# Substitutions in a nanobody designed against a DUF4411 family protein

The target is a bacterial protein of the DUF4411 family, and the sequence used here may represent just one domain of it.

Target sequence: MDLREGPSTRIDLEEDVDVDLLRRVIEEGYARDLTDQEIEIIGRDPFLISHALKSPDQRCVVTAEISKPSKQRANRKVPDVCNDFGIRPMDSF

The binder is a nanobody (VHH) of 119 residues, numbered sequentially along the chain rather than by an antibody scheme.

Starting nanobody: QVQLVESGGGLVQAGGSLRLSCAASGSIPSTNIMGWYRQAPGKQRELVAAIYGNVYARYADSVKGRFTISRDNAKNTVYLQMNSLKPGDTAVYYCNLNGSDGGDYENYWGQGTQVTVSS

In silico complex, binder last:
Amino acid sequence: MDLREGPSTRIDLEEDVDVDLLRRVIEEGYARDLTDQEIEIIGRDPFLISHALKSPDQRCVVTAEISKPSKQRANRKVPDVCNDFGIRPMDSF
Amino acid sequence: QVQLVESGGGLVQAGGSLRLSCAASGSIPSTNIMGWYRQAPGKQRELVAAIYGNVYARYADSVKGRFTISRDNAKNTVYLQMNSLKPGDTAVYYCNLNGSDGGDYENYWGQGTQVTVSS
Repeated sequence: MDLREGPSTRIDLEEDVDVDLLRRVIEEGYARDLTDQEIEIIGRDPFLISHALKSPDQRCVVTAEISKPSKQRANRKVPDVCNDFGIRPMDSF
Repeated sequence: QVQLVESGGGLVQAGGSLRLSCAASGSIPSTNIMGWYRQAPGKQRELVAAIYGNVYARYADSVKGRFTISRDNAKNTVYLQMNSLKPGDTAVYYCNLNGSDGGDYENYWGQGTQVTVSS
């Protein structure tokens, strides 16, 4: 999974974390009461999505995950979470 | 309803190390992000490191490779191991907990601990 800006320019993930955006992605995209096991399942995905959320019109998330809209909580797929925030997901193929 | 107590600051020579600790108590939200911010005189407070859970951490570019954030969830305590300190790391370091208390996102702050790095 990576982050891109403009017409496919890859962005280095060296940006500072916006903790308010990160919190928002976790709680609104996944759940407000994740268990420790669920946090491990989600992994680093919320960090990348939160960076895209800094400029959702300018940034997209590249992922190999396939949309599965019926999944809930920590099992939600990156494309589906991105769509909740108006972030364009792109496949890695 | 969250109290944060920092410790571990002090004076150290350049190249030295310090370990900061921050213990959280009170009504801690189950999903929260803990971290360290710093503020040098005349500058804005900036994020140093944040940790989600006890393994997923991110760092400011200026401290990558030198600082390590860690967290003991059983004790609700976050640590910042600071190695290879530089005079530019001189600042008041603040512990932060970002969590929700049922509606709005809340930021809880410690009182700060001074870190001074002499050349």

The site on the target is built from helices and neighboring loops. The helices contribute V19, D20, L22, R23, I26, E27, D36, I39, E40, I42, R44, P46 and F47, and the loops add E14, D16, V17, R32, D33, L34 and G43.

All structures and binding effects described here come from computation, and none was measured. Each trial made a substitution in the baseline, meaning the best design up to that point, and was compared with it. The first baseline was the starting nanobody, which the model could not place reliably on the target.

## Trial 1: Y105D

Y105D, in the nanobody's CDR3, was predicted to be tolerated, ranking about level with the start. It exchanged a large aromatic ring for a short, negatively charged side chain. The binding position was uncertain both before and after, so there were no dependable contacts to compare. The baseline kept its tyrosine.

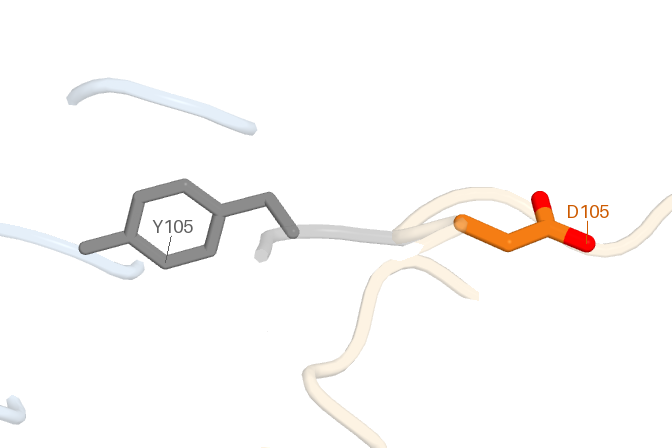
Y105D, with the old binder laid onto the new pose and no target residue near enough to draw; close-ups show the old side chain in gray, the new one in orange and target residues in blue. Dashes in these pictures mark polar contacts in a single prediction; some don't hold up in repeat predictions, and the text doesn't count them.

## Trial 2: Y52D

The same exchange in CDR2, Y52D, ranked lower than the baseline. Again neither design had a trustworthy placement. Losing a broad ring that can be buried against a partner may have been the cost, but no contact could confirm that, and the aspartate was dropped.

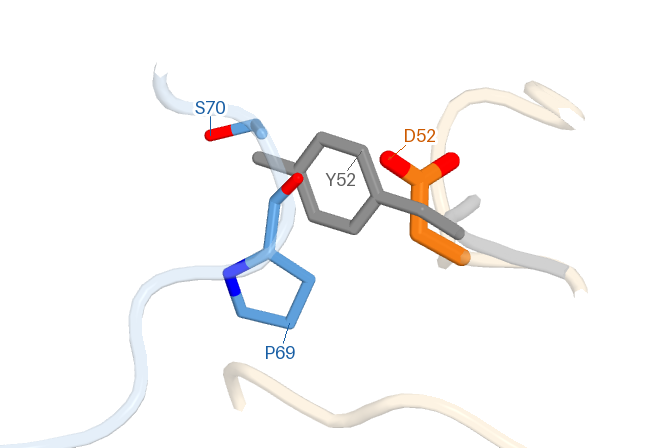
Y52D, with the old binder laid onto the new pose, near target P69 and S70.

## Trial 3: Y105W

Y105W was disfavored by the calculation. The larger ring left the nanobody's position as uncertain as before, so the decline had no clear structural explanation. Neither a small acid nor a bigger aromatic had improved this CDR3 position, and Y105 stayed.

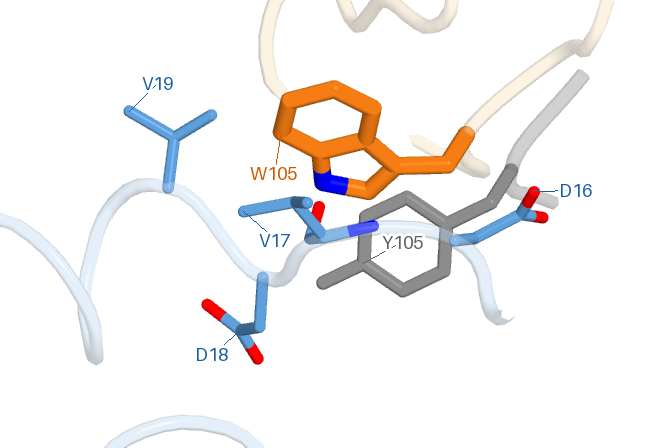
Y105W, with the old binder laid onto the new pose, beside target D16, V17, D18 and V19.

## Trial 4: Y52W

With Y52W, the nanobody was expected to be a much stronger binder. For the first time it settled into a well-defined position, with the CDR2 tryptophan resting against target I26, L34, I39, I42, P46 and F47.

These residues form a hydrophobic patch, the kind of surface that a wide, rigid indole ring can cover and shield from water. A plausible reading is that tryptophan covered enough of it to anchor the nanobody, whereas tyrosine offered less nonpolar surface and aspartate was chemically unsuited. The Y52W design became the baseline.

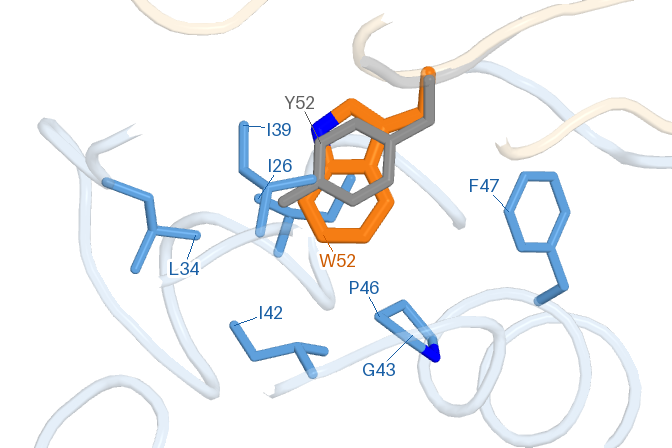
Y52W among target I26, L34, I39, I42, G43, P46 and F47.

## Trial 5: G103Y

G103Y, in CDR3, made little difference to the ranking. The glycine had only grazed target R32, and the tyrosine found no consistent partner. Elsewhere, the nanobody's W52 lost touch with target L34. The added ring apparently contributed nothing to the interface, and it was not carried forward.

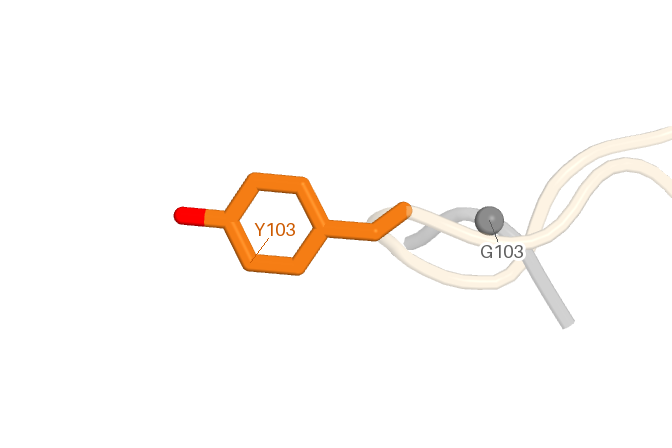
G103Y, with no target residue close enough to be drawn.

## Trial 6: N98R

N98R was predicted to be severely damaging. In the baseline, this CDR3 asparagine lay against target V19 and R23 and formed hydrogen bonds with D20 and R23. With arginine, the model could no longer place the nanobody reliably.

A small neutral amide can both donate and accept hydrogen bonds, which suits a spot between an acid and a base. Arginine might seem a good partner for D20, but it probably brought too much bulk, along with a positive charge beside R23. N98 was retained.

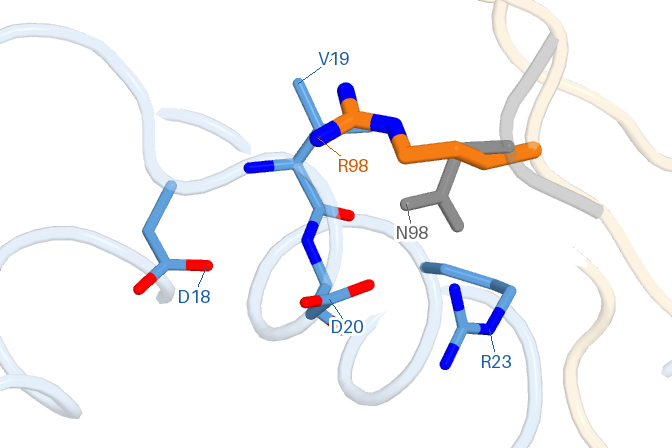
N98R, with the variant laid onto the earlier design's pose, beside target D18, V19, D20 and R23.

## Trial 7: A50L

The calculation was essentially indifferent to A50L in CDR2. Alanine had made only glancing contact with target V19, while leucine reached V17 and F47. However, the nanobody's framework residue L47 lost its own contact with V17, and its S30 lost a hydrogen bond to the backbone of target R32. The gains and losses may simply have cancelled, and the baseline kept A50.

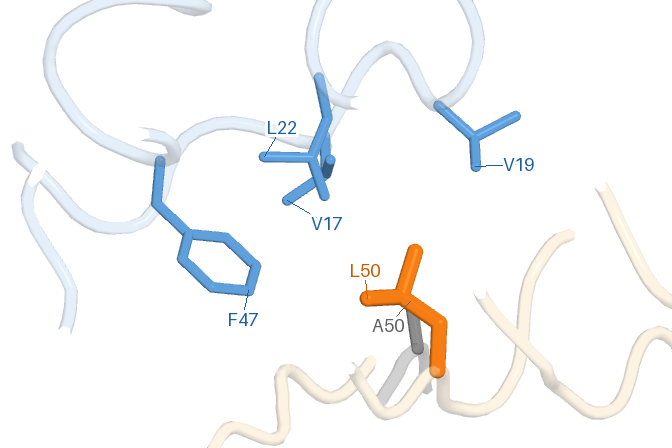
A50L near target V17, V19, L22 and F47.

## Trial 8: S100K

S100K ranked far below the baseline. The CDR3 serine had been hydrogen-bonded to target E27, and replacing it left the nanobody without a well-defined binding position. Lysine could in principle pair with a glutamate, but target R23 and R32 also sit nearby. A long, positive side chain was probably a poor fit where a short hydroxyl had sufficed, so the serine remained.

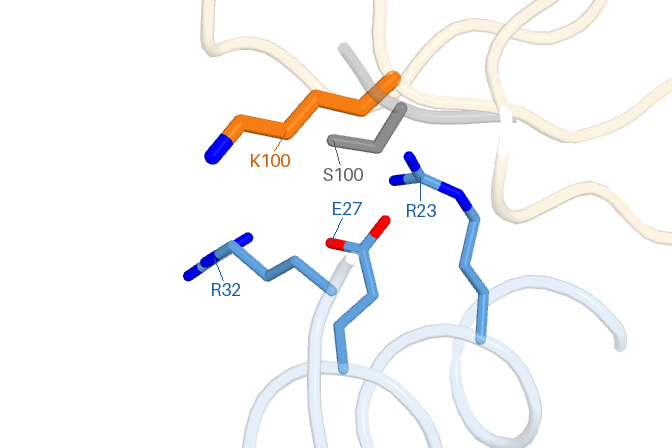
S100K with target R23, E27 and R32.

## Trial 9: W52M

W52M was computed to be highly unfavorable. The tryptophan had spanned the target's hydrophobic patch, from I26 and L34 across to P46 and F47, and with methionine the placement became uncertain again. Methionine is nonpolar too, but it is narrow and flexible. This suggested that the patch needed the breadth and rigidity of the indole, and W52 was kept.

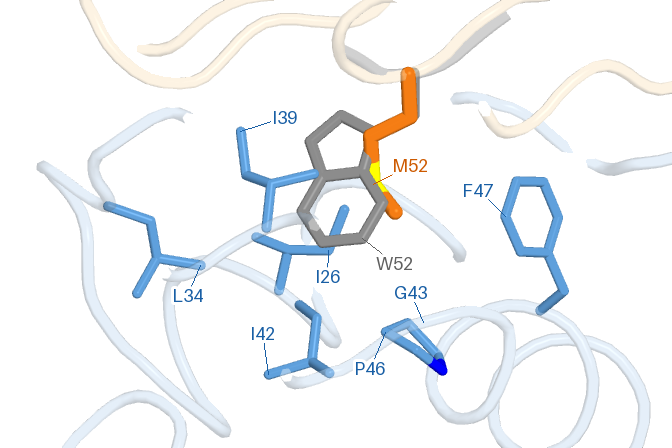
W52M at the patch formed by target I26, L34, I39, I42, G43, P46 and F47.

## Trial 10: I33L

The calculation strongly disfavored I33L in CDR1. Isoleucine had nestled against target V19, L22 and R23, whereas the leucine variant could not be positioned with any certainty. The two side chains have the same atoms and differ in where they branch. So large an effect pointed to a need for a particular shape against this helix, and I33 stayed in the baseline.

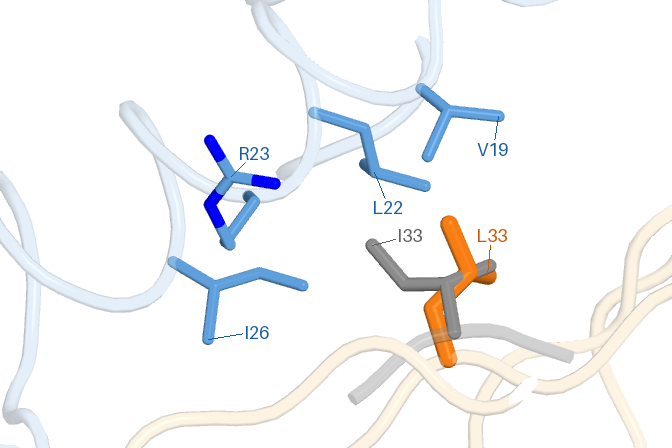
I33L facing target V19, L22, R23 and I26.

## Trial 11: A50W

The A50W variant was expected to be a much weaker binder. Where the CDR2 alanine had just brushed target V19, tryptophan left the whole complex poorly defined. Since leucine had been accommodated here, the space seemed to allow a medium side chain but not a bulky double ring. The substitution was discarded.

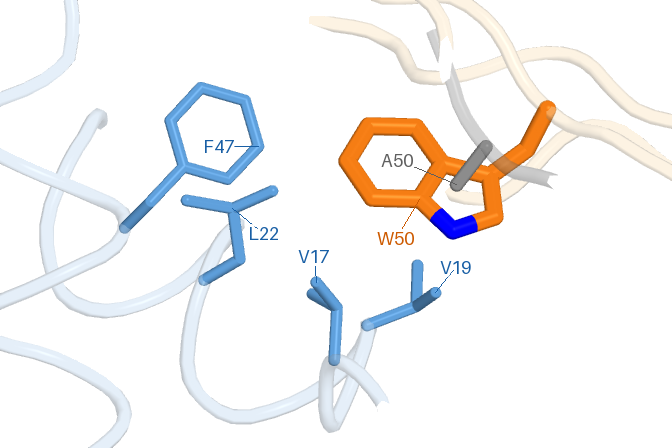
A50W near target V17, V19, L22 and F47.

## Trial 12: V55R

V55R, in CDR2, was predicted to be highly advantageous. Valine had made no lasting contact with the target, but arginine formed a salt bridge with E40. The neighboring nanobody residue, Y56, also gained a hydrogen bond to that glutamate.

E40 sits right beside the hydrophobic patch. Arginine's length and positive charge probably let it recruit this acid while leaving W52 in place, adding polar contacts next to the nonpolar anchor. The new baseline carried Y52W/V55R.

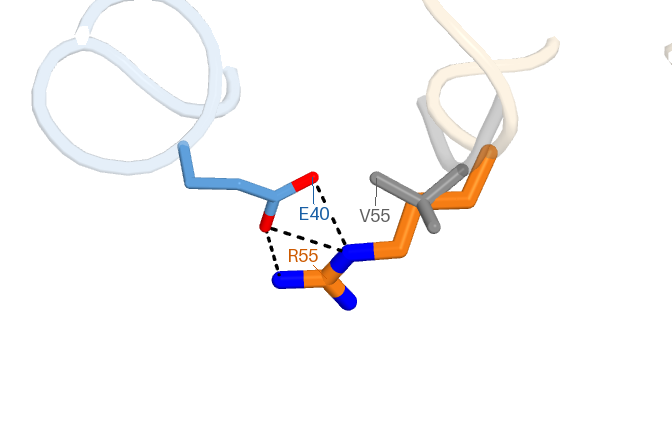
V55R and target E40.

## Trial 13: I33V

I33V ranked much lower than the new baseline. Valine preserved the CDR1 contacts with target V19 and L22 but no longer reached R23, and a new contact between the nanobody's T31 and target I26 did not compensate. Valine branches as isoleucine does but is one carbon shorter. Together with the leucine result, this implied that both reach and shape mattered, and I33 was retained.

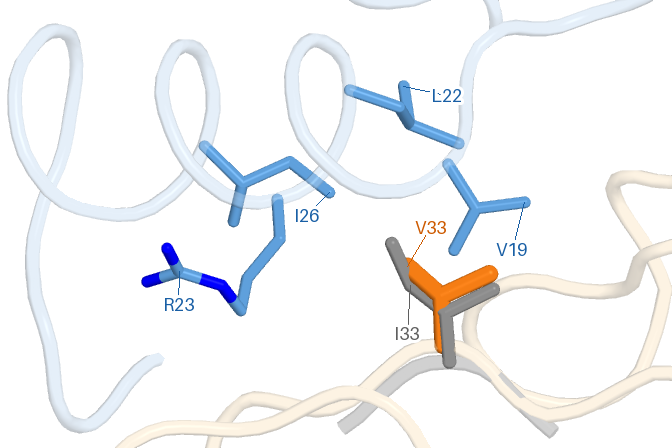
I33V facing target V19, L22, R23 and I26.

## Trial 14: W52L

A large loss in binding was predicted for W52L. Leucine still touched target I26, I39 and F47, but gave up L34, I42 and P46. The nanobody's S30 also lost its hydrogen bond to the backbone of target R32.

New hydrogen bonds appeared from the nanobody's K64 to the backbone of target E14, and from its Y105 to target E28, without rescuing the design. As with methionine, a smaller hydrophobic residue seemed unable to cover the patch. The baseline kept W52.

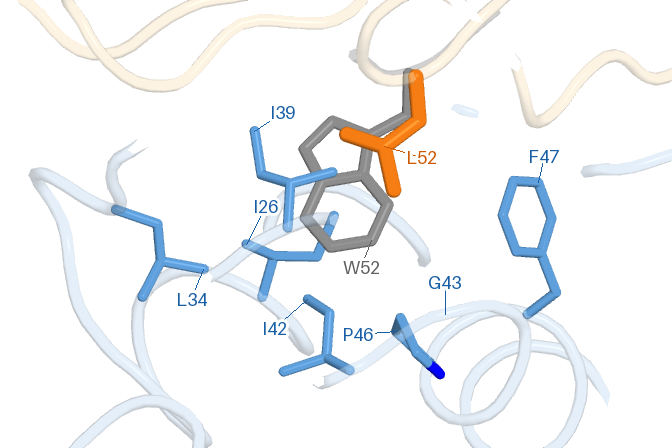
W52L among target I26, L34, I39, I42, G43, P46 and F47.

## Trial 15: N54K

N54K, in CDR2, was favored by the calculation. The contacts did not explain why: asparagine had only skimmed target E40, lysine had no steady partner, and the hydrogen bond from the nanobody's S30 to the backbone of target R32 disappeared.

One possibility is a longer-range attraction between the added positive charge and target acids such as D36 and E40. The lysine was carried forward, making the baseline Y52W/N54K/V55R.

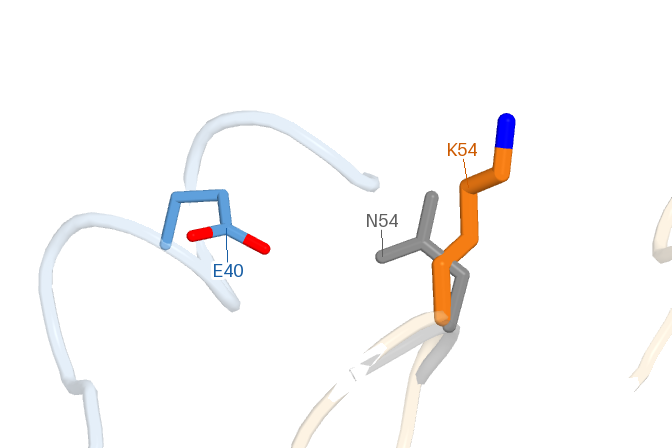
N54K near target E40.

## Trial 16: S100T

S100T was computed to be unfavorable. In this baseline, the CDR3 serine hydrogen-bonded to target E27 and R32, with a further backbone hydrogen bond involving E27. Threonine held on to E27 but lost both the backbone bond and the link to R32. The nanobody's I33 also slipped away from target I26, although its K75 gained a salt bridge with target D36.

Even an extra methyl group apparently disturbed the local geometry. Along with the lysine result, that suggested a position suited to a very small polar residue, and S100 stayed.

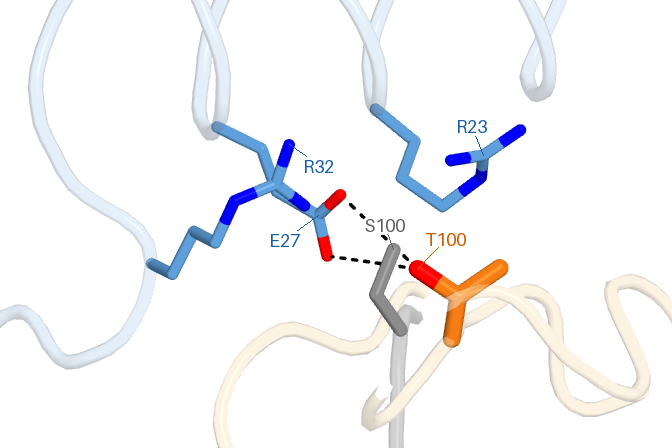
S100T with target R23, E27 and R32.

## Trial 17: G99R

G99R, also in CDR3, was strongly disfavored by the calculation. Glycine had lightly touched target R23 and E27, while arginine only brushed R23 and formed no salt bridge with E27. The nanobody's Y105 came to rest against R23, and its E106 lost that contact.

The arginine may have been repelled by R23, or the loop may have needed glycine's backbone freedom. The trial could not separate these explanations, and G99 was kept.

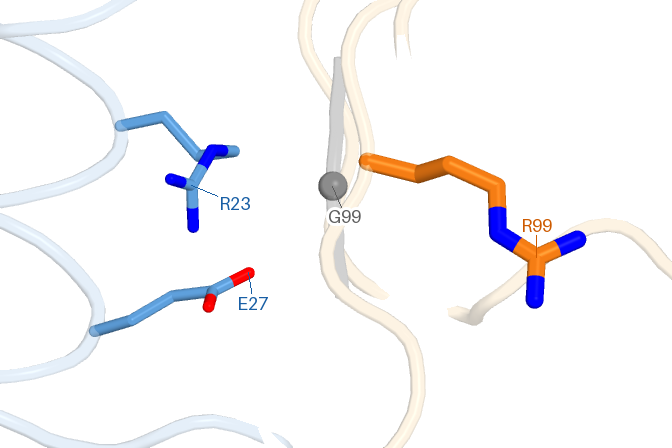
G99R beside target R23 and E27.

## Trial 18: R58N

R58N, in CDR2, ranked about the same as the baseline. Arginine had lain against target V17 and F47, with its charge close to the similarly charged target R44. Asparagine kept both packing contacts, removed that possible repulsion and added a hydrogen bond to the backbone of V17.

Other contacts shifted too. The nanobody's A57 gained a backbone hydrogen bond with R44, and its Y105 met target R23. Meanwhile its T31 lost a hydrogen bond to the backbone of target L34, its I33 left target I26, and its N98 no longer packed against R23. The changes appeared to offset one another, and R58 remained.

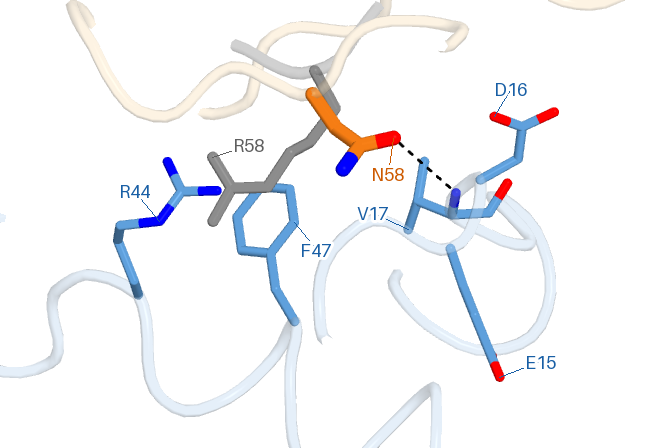
R58N with target E15, D16, V17, R44 and F47.

## Trial 19: I33P

The I33P variant was expected to be a weaker binder. Proline maintained the CDR1 contacts with target V19, L22 and R23 but missed I26, which isoleucine reached in this baseline. The nanobody gained a hydrogen bond from S30 and a salt bridge from K54, both to target D36.

Against that, its T31 lost a hydrogen bond to the backbone of target R32, its S100 lost the backbone hydrogen bond with target E27, and its E106 left target R23. Like leucine and valine, proline apparently could not reproduce isoleucine's fit, and it was not adopted.

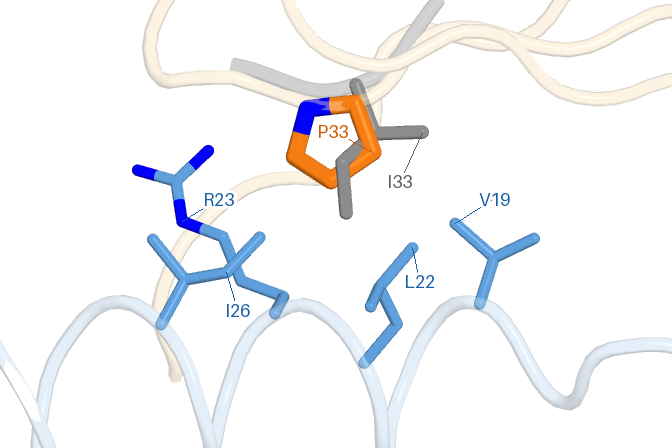
I33P facing target V19, L22, R23 and I26.

## The final design

The best design carried Y52W/N54K/V55R. It ranked far higher than the starting nanobody, and its interface was predicted with confidence.

Final nanobody: QVQLVESGGGLVQAGGSLRLSCAASGSIPSTNIMGWYRQAPGKQRELVAAIWGKRYARYADSVKGRFTISRDNAKNTVYLQMNSLKPGDTAVYYCNLNGSDGGDYENYWGQGTQVTVSS

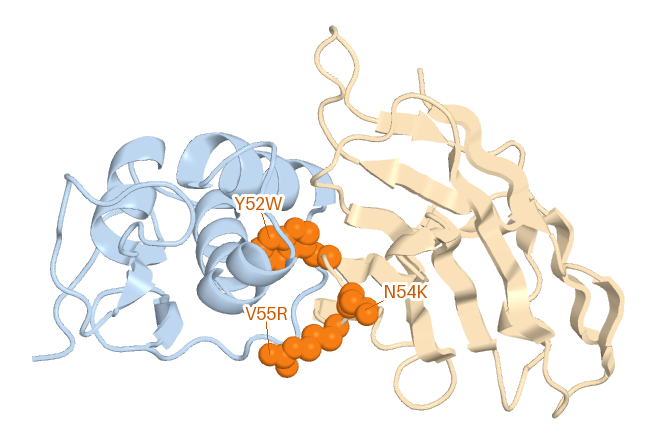
The whole final complex, with the target in pale blue, the binder in pale orange and the side chains that differ from the start as orange spheres.

## What this target wants from a binder

Above all, the predictions favor a broad aromatic side chain on the hydrophobic patch formed by target I26, I39, I42, P46 and F47. Tryptophan at nanobody position 52 filled that role better than any alternative tried. Beside it, they favor isoleucine at position 33, fitted against target V19, L22, R23 and I26.

Around this core, the calculations favor positive charge near target E40, through the salt bridge from nanobody R55 and, less explicably, through K54. Facing target D20, R23, E27 and R32, they favor small neutral residues in CDR3: N98 and S100 for hydrogen bonds, with G99 between them.

The modelled interface also drew on nanobody residues that were never varied. Y56 lay along target I39, E40, G43, R44 and F47 and hydrogen-bonded to E40, while T31 bonded to the backbone of target R32 and L34. L47 met target V17, E106 met target R23, and K64 paired with target E14.

The predictions argue against shrinking W52, reshaping I33, enlarging S100, placing tryptophan at position 50 or putting long basic side chains at positions 98 to 100. Positive charge was computed to help near the target's E40 but to hurt near its R23, so each substitution has to suit its immediate neighbors in both charge and size.